# A nanobody against a Klebsiella fimbrial protein, round by round

Our starting design was a nanobody of 119 residues, which sat with all three CDRs and part of its framework against a fimbrial protein from Klebsiella. Every structure and binding outcome here was computed, with no affinity measurement behind it.

The nanobody: EVQLVESGGGLVQAGGSLRLSCAASGFTLSNSRTYWYRQAPGKQRVVVASIFSNGFTAYSNSVKGRFTISRDNAKNTVYLQMNSLKPEDTAVYYCARLDKDGRRPDYHWGQGTQVTVSS

The target: TTPSQKTIKMDVTCPQGSVGNKLYYWFNPVNGTSSAGDGIIDNMITGTEAANNVGVIFKIDNKPIIFYDAETYSFDKAQASQNFTFTADYYRMSDNSAEVSSGHVKAMLEVVIQEE

This is the structural model for those sequences.
Amino acid sequence: TTPSQKTIKMDVTCPQGSVGNKLYYWFNPVNGTSSAGDGIIDNMITGTEAANNVGVIFKIDNKPIIFYDAETYSFDKAQASQNFTFTADYYRMSDNSAEVSSGHVKAMLEVVIQEE
Amino acid sequence: EVQLVESGGGLVQAGGSLRLSCAASGFTLSNSRTYWYRQAPGKQRVVVASIFSNGFTAYSNSVKGRFTISRDNAKNTVYLQMNSLKPEDTAVYYCARLDKDGRRPDYHWGQGTQVTVSS
């Protein structure tokens, strides 16, 4: 982990009729992504306030999240309550540190939960 | 040999519709993770929509509600129905099979099909 890493916990509660069913969950970047599998969302802030060449990387179990993937992440048998966690951290979008600037960073991720 | 061939692109007025096809040979689409991407001039290729072996679909926010991905298993073909087209949808559209980890194409991109939406 790093000092800037944030952990997000998602608590999932299920109605009685869903207990025992398989639940899928997946992640859709709100502002899109150039790759489904690298876990990185570009900075939504633009203009002079924006941190340049800085994005946000999202990980589950220390692996980049695969976006738009309605198959990989699941609870095999839903309980009345369960949770999953993922992390967000800043990501340098340029190897050249002189191209990276401080500023505001925003990334938004839609989480979808659906039973089988 | 694995092959994906996109078709159905063309020139259309804003508000119009097109249906893109992605025909697969050498593998079975129903067992695969299939994505549509698009690449606008001077921009990176970005995800548009996905369909999975379990039948679930996902969409980018820019196309949600306007585009529909579907699959015809008998024809081994994935479709992208594009409605309410906007000039910002102008791009080359590609389909791809992603690898087991879902991180990048399993080296099987099609050549793409051009969609141009005039205002």

We numbered each chain sequentially, without an antibody scheme. At the center of the site lay the target loop from K63 to T72. The nanobody's CDR2 covered target Y68 through E71 and reached the strand bearing Y24 and W26. CDR1 and CDR3 also met the central loop, while the framework rested against target T33 and S34.

## Round 1: Position 50

We began with S to L at position 50, in CDR2, where the serine hydrogen-bonded to the backbone of target Y68. On this prediction, leucine would make binding far weaker. No reliable pose emerged. Leucine is larger and has no hydroxyl, so it probably crowded the loop while giving up the bond.

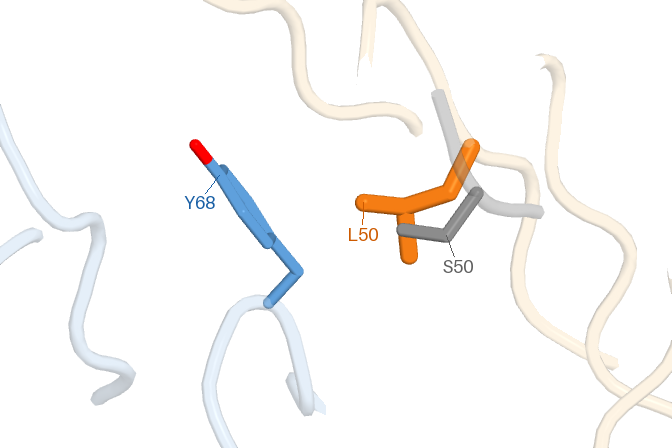
S to L at position 50 beside target Y68, with the old side chain gray, the new one orange and the target blue. Dashes in these pictures mark polar contacts in a single prediction; the text goes by what most predictions agree on, which may be fewer bonds.

## Round 2: Position 52

Next came F to Y at position 52, whose ring lay across target Y68, D69, A70 and E71. In this variant, predicted binding was much weaker than in the working design, our best so far and still the starting sequence. Its placement was uncertain. Tyrosine adds only a hydroxyl, which suggested that the ring's tip had no room or no partner for a polar group.

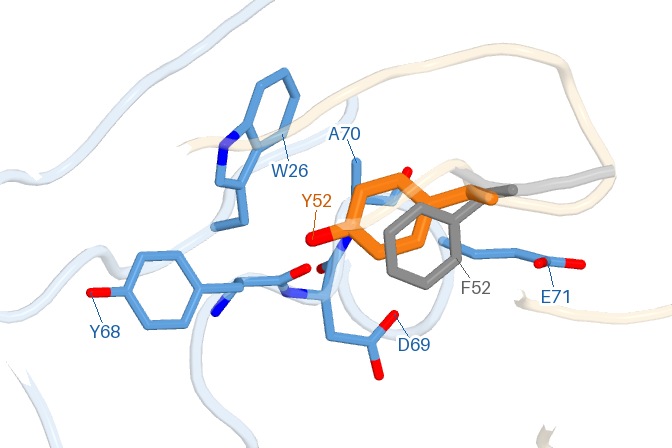
F to Y at position 52, laid onto the earlier pose, with target W26 and Y68 through E71.

## Round 3: Positions 50 and 53

Here we paired S to W at position 50 with S to N at position 53. The serines had hydrogen-bonded to the target's Y68 backbone and to its E71, respectively. The computed verdict was strongly unfavorable, with no dependable structure to inspect. A bulky indole in a serine's space was a plausible cause, though the asparagine could have contributed.

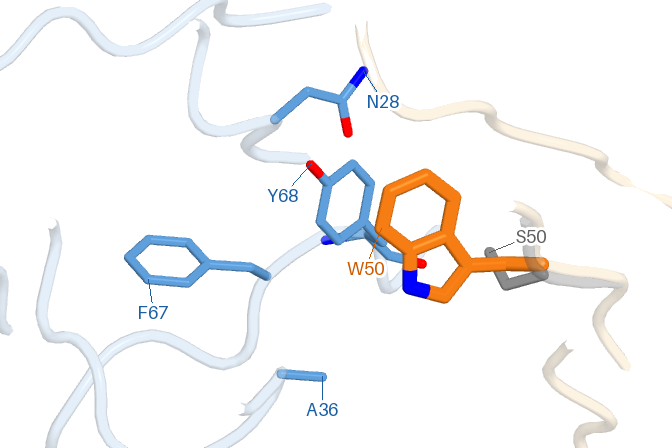
S to W at position 50, overlaid on the earlier pose, with target N28, A36, F67 and Y68.

## Round 4: Position 56

This substitution was F to Y at position 56, where the ring rested on target Y24, W26, A70 and Q114. Checked in silico, it looked like a wash, so phenylalanine stayed.

Tyrosine still met target Y24 and A70, but no longer W26 or Q114. Elsewhere, binder Y35 lost its hydrogen bond to the target's Y68 backbone, binder Q44 lost its bond to target S34, and binder N61 came off target V30. Those losses did not explain the level result, but this position evidently tolerated a hydroxyl.

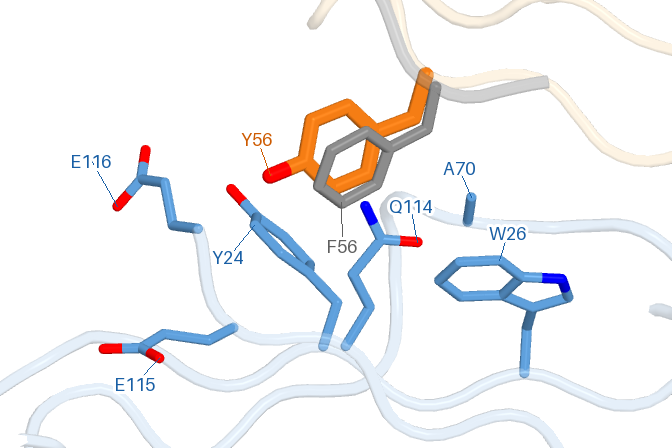
F to Y at position 56, with target Y24, W26, A70 and Q114.

## Round 5: Positions 35 and 50

We combined Y to F at position 35, in CDR1, with S to F at position 50. The tyrosine had leaned on target A36 and Y68 and hydrogen-bonded to the backbone of F67 and Y68; the serine also bonded to that Y68 backbone. The prediction was that this pair would weaken binding greatly, and it gave no trustworthy pose. Both substitutions removed hydroxyls that held the target's main chain, a likely cost that we could not divide between them.

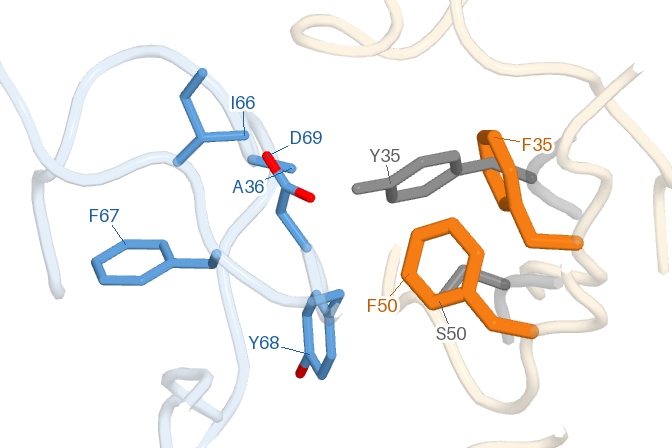
Y to F at position 35 and S to F at position 50, with target A36 and I66 through D69.

## Round 6: Positions 35 and 52

Then came Y to I at position 35 with F to Y at position 52. Both original rings touched target Y68, the first also reaching A36 and F67, the second D69 through E71. The variant's modelled hold on the target was far weaker than the working design's, and its contacts were unresolved. Tyrosine at 52 had done similar harm alone, so we learned little about the isoleucine.

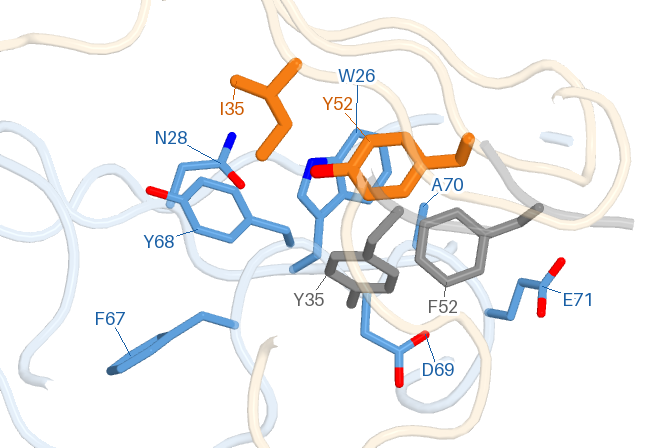
Y to I at position 35 and F to Y at position 52, with target W26, N28 and F67 through E71.

## Round 7: Positions 35 and 102

This round joined Y to V at position 35 with G to F at position 102, in CDR3. The tyrosine had engaged target A36, F67 and Y68, while the glycine only grazed target G37 and I66. For this pair, the predicted verdict was heavily unfavorable, and the nanobody could not be placed with confidence. Valine cannot make tyrosine's side-chain hydrogen bonds, and replacing glycine might have strained CDR3; either could have been responsible.

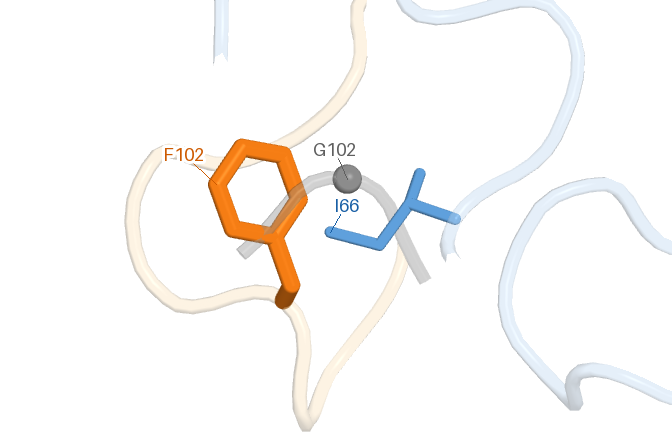
G to F at position 102, superimposed on the earlier pose, beside target I66.

## Round 8: Position 54

We turned to N to D at position 54, where the asparagine hydrogen-bonded to the backbone of target A70. In silico, it looked like a major downgrade. Without a credible pose, we could only reason from chemistry. Aspartate keeps asparagine's shape but loses its hydrogen-bond donor, and its negative charge may have been repelled by target E71 nearby.

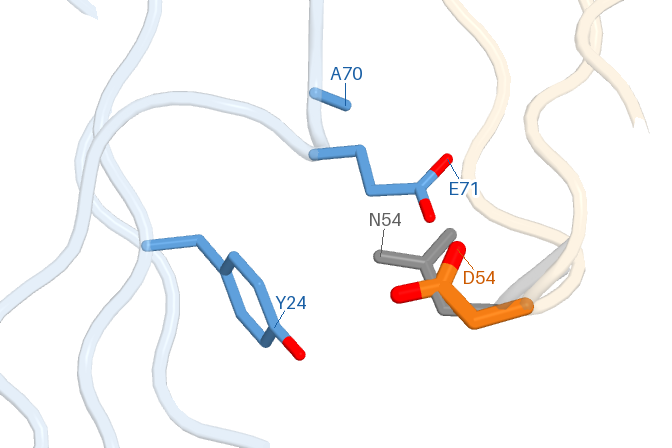
N to D at position 54, laid onto the earlier pose, with target Y24, A70 and E71.

## Round 9: Positions 52 and 53

Now F to Y at position 52 came with S to H at position 53. The phenylalanine had covered target Y68 through E71, and the serine had bonded to that same glutamate. As predicted here, the pair would make binding much weaker. No clear arrangement was found. The tyrosine could have accounted for the whole loss, leaving histidine's effect unknown.

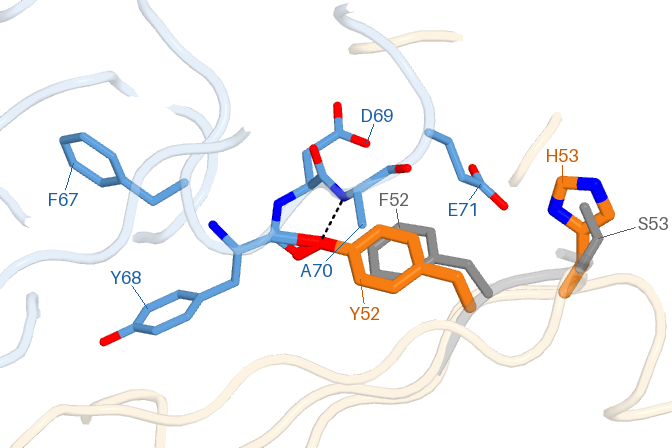
F to Y at position 52 and S to H at position 53, with target F67 through E71.

## Round 10: Positions 33 and 50

The substitutions were R to Q at position 33 and S to K at position 50. The arginine had formed salt bridges with target D69 and E71 and a hydrogen bond with T72, and the serine had held the target's Y68 backbone. This variant was expected to bind far more weakly than the working design, and its geometry was doubtful. Neutral glutamine cannot form salt bridges, and lysine was probably too long for position 50, but neither effect was isolated.

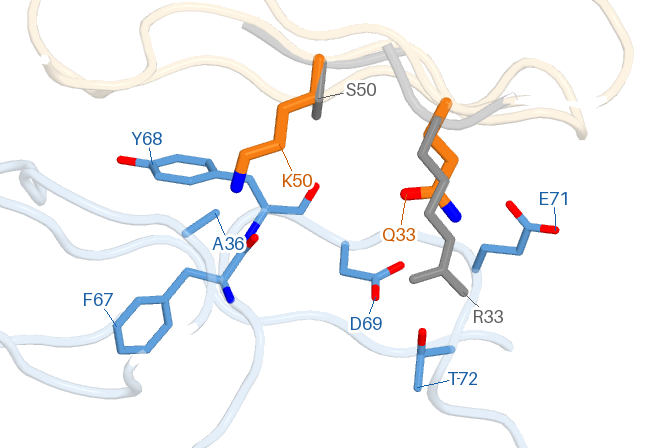
R to Q at position 33 and S to K at position 50, overlaid on the earlier pose, with target Y68, D69, E71 and T72.

## Round 11: Positions 56 and 103

Next we had F to I at position 56 and R to D at position 103. The ring had touched target Y24, W26, A70 and Q114. The arginine had lain against target G37, P64 and I66, hydrogen-bonding to the backbone of G37 and P64. The computed verdict on binding was neutral, and neither substitution was kept.

Isoleucine retained the ring's partners except target Q114. Aspartate traded the arginine's contacts for a salt bridge with target K63, and binder N61 left target V30. The new charge pair may have offset the losses.

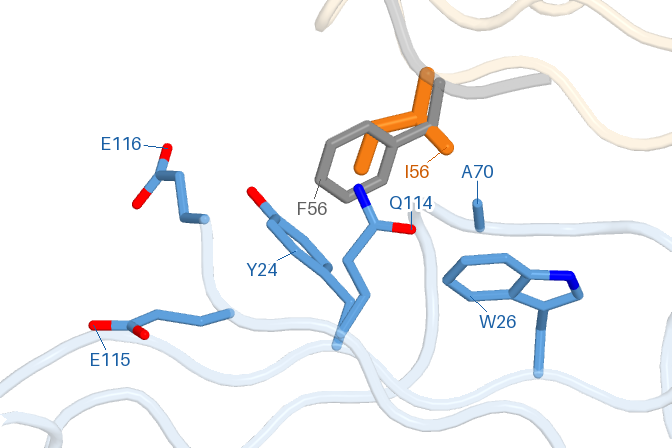
F to I at position 56, with target Y24, W26, A70 and Q114.

## Round 12: Positions 53 and 56

We then saw S to T at position 53, the partner of target E71, with F to V at position 56, over target Y24, W26, A70 and Q114. Checked computationally, this looked like a downgrade, and the pose was unsettled. Threonine's extra methyl might have disturbed the hydrogen bond, or valine might have been too short to cover the aromatic patch.

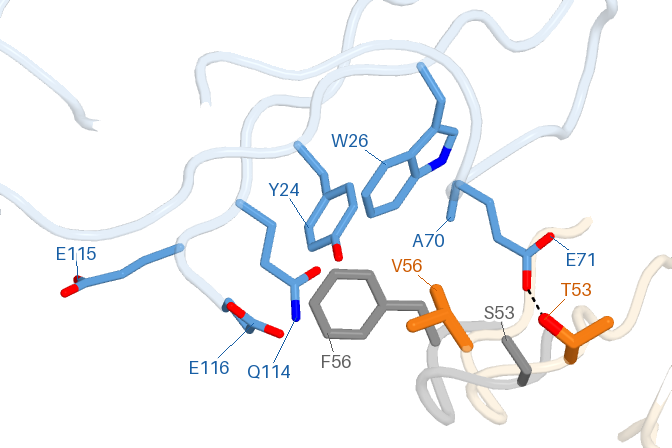
S to T at position 53 and F to V at position 56, with target Y24, W26, A70, E71 and Q114.

## Round 13: Positions 58 and 59

This round brought A to V at position 58 and Y to R at position 59. The alanine had rested on target Y68, and the tyrosine had merely brushed target N28 and Y68. On this prediction, the pair would strengthen binding, and both entered the working design.

Valine reached target W26 as well as Y68, while arginine stayed as peripheral as the tyrosine had been. Binder N61 and R103 stopped packing against target V30 and G37, respectively. Better filling between the target's aromatic rings seemed a reasonable explanation, but neither substitution was tested alone.

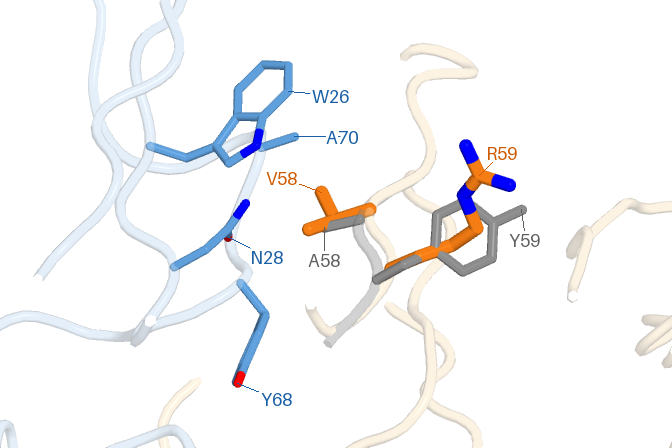
A to V at position 58 and Y to R at position 59, with target W26, N28, Y68 and A70.

## Round 14: Position 98

In CDR3 came L to M at position 98, where leucine had made no lasting contact with the target. The methionine variant's predicted binding was stronger than the working design's, and we carried it forward. Methionine just skimmed target A36, and binder R103 settled back against target G37. The flexible, unbranched side chain may have helped CDR3 seat itself, though such light contact hardly explained the gain.

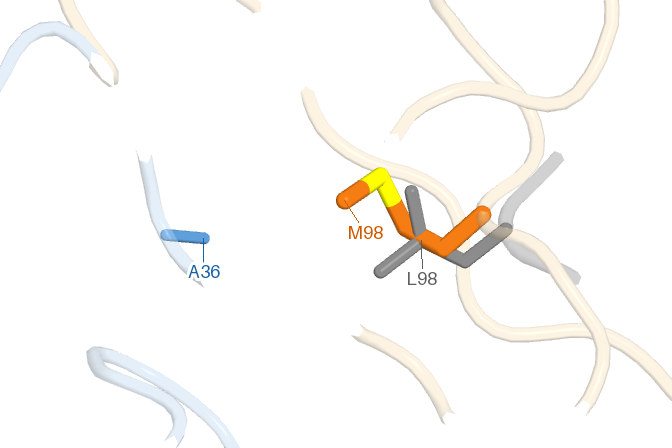
L to M at position 98, beside target A36.

## Round 15: Position 58

We moved to V to L at position 58, where valine nestled against target W26 and Y68. For leucine, the modelled verdict was sharply unfavorable, with no convincing complex. It is only a carbon larger, but it branches farther from the backbone and probably overfilled the space.

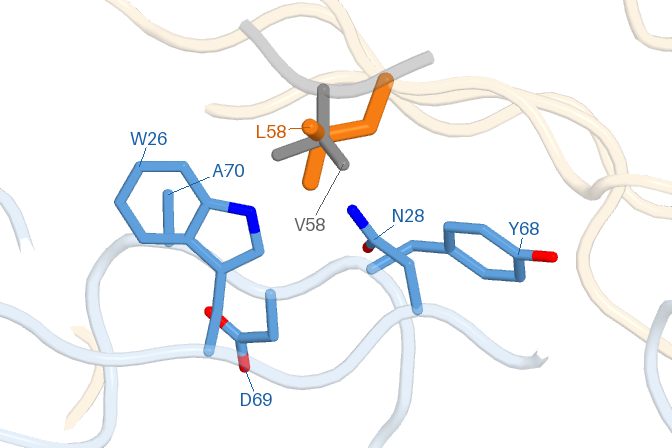
V to L at position 58, with target W26, N28 and Y68 through A70.

## Round 16: Positions 52 and 58

Here F to A at position 52 accompanied V to P at position 58. The ring had spanned target Y68 through E71, and the valine had met target W26 and Y68. In silico, the pair looked like a step down and was dropped.

Alanine touched only target A70 and E71, while proline kept valine's partners and added target A70. Binder R33 and M98 gained packing on target D69 and A36, respectively, and binder N61 bonded to the backbone of target V30, but binder R103 lost its hold on target G37. The new contacts perhaps could not repay the missing ring, although proline might also have distorted CDR2.

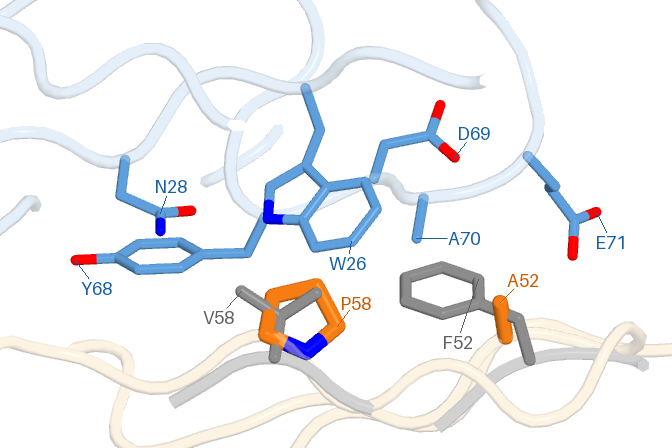
F to A at position 52 and V to P at position 58, with target W26 and Y68 through E71.

## Round 17: Position 54

This substitution was N to W at position 54, replacing the amide that bonded to the backbone of target A70. By this prediction, tryptophan would make binding far weaker. We had no secure pose, but the large ring probably could not reproduce that bond in the space available. Together with the aspartate result, this suggested a need for a compact, neutral hydrogen-bonding group.

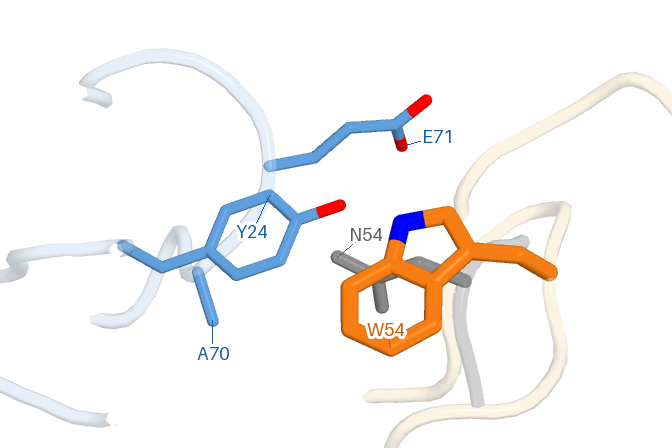
N to W at position 54, with target Y24, A70 and E71.

## What the target asked of a binder

The best design overall came from round 14: EVQLVESGGGLVQAGGSLRLSCAASGFTLSNSRTYWYRQAPGKQRVVVASIFSNGFTVRSNSVKGRFTISRDNAKNTVYLQMNSLKPEDTAVYYCARMDKDGRRPDYHWGQGTQVTVSS

It carried A to V at position 58, Y to R at position 59 and L to M at position 98. It was predicted to bind far better than the start, with a confidently modelled interface.

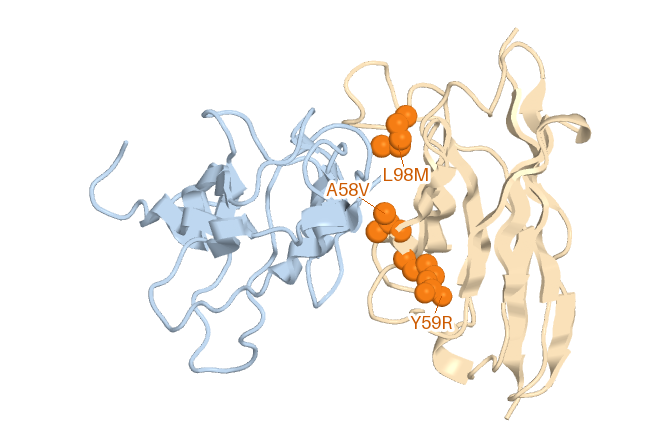
The whole final complex, with the target pale blue, the binder pale orange and the side chains changed from the start as orange spheres.

The predictions favored a close fit to the target's loop around Y68. On the binder, that meant a positive R33 facing the acidic residues, an aromatic F52 across the loop, and hydrogen bonds from Y35 and the small polar S50, S53 and N54. The case for positions 33, 35 and 53 was less direct, since they changed only in pairs.

Beside target W26, the predictions favored a sizeable hydrophobic side chain at binder position 56 and a compact valine at 58, accompanied by R59. Methionine was preferred to leucine at 98. There was some latitude at 56, which accepted tyrosine, or isoleucine together with aspartate at 103.

They argued against bulk at 50, tyrosine at 52, an acid or a large ring at 54, and leucine at 58. Near this loop, even one extra hydroxyl or carbon could bring a large loss in predicted binding.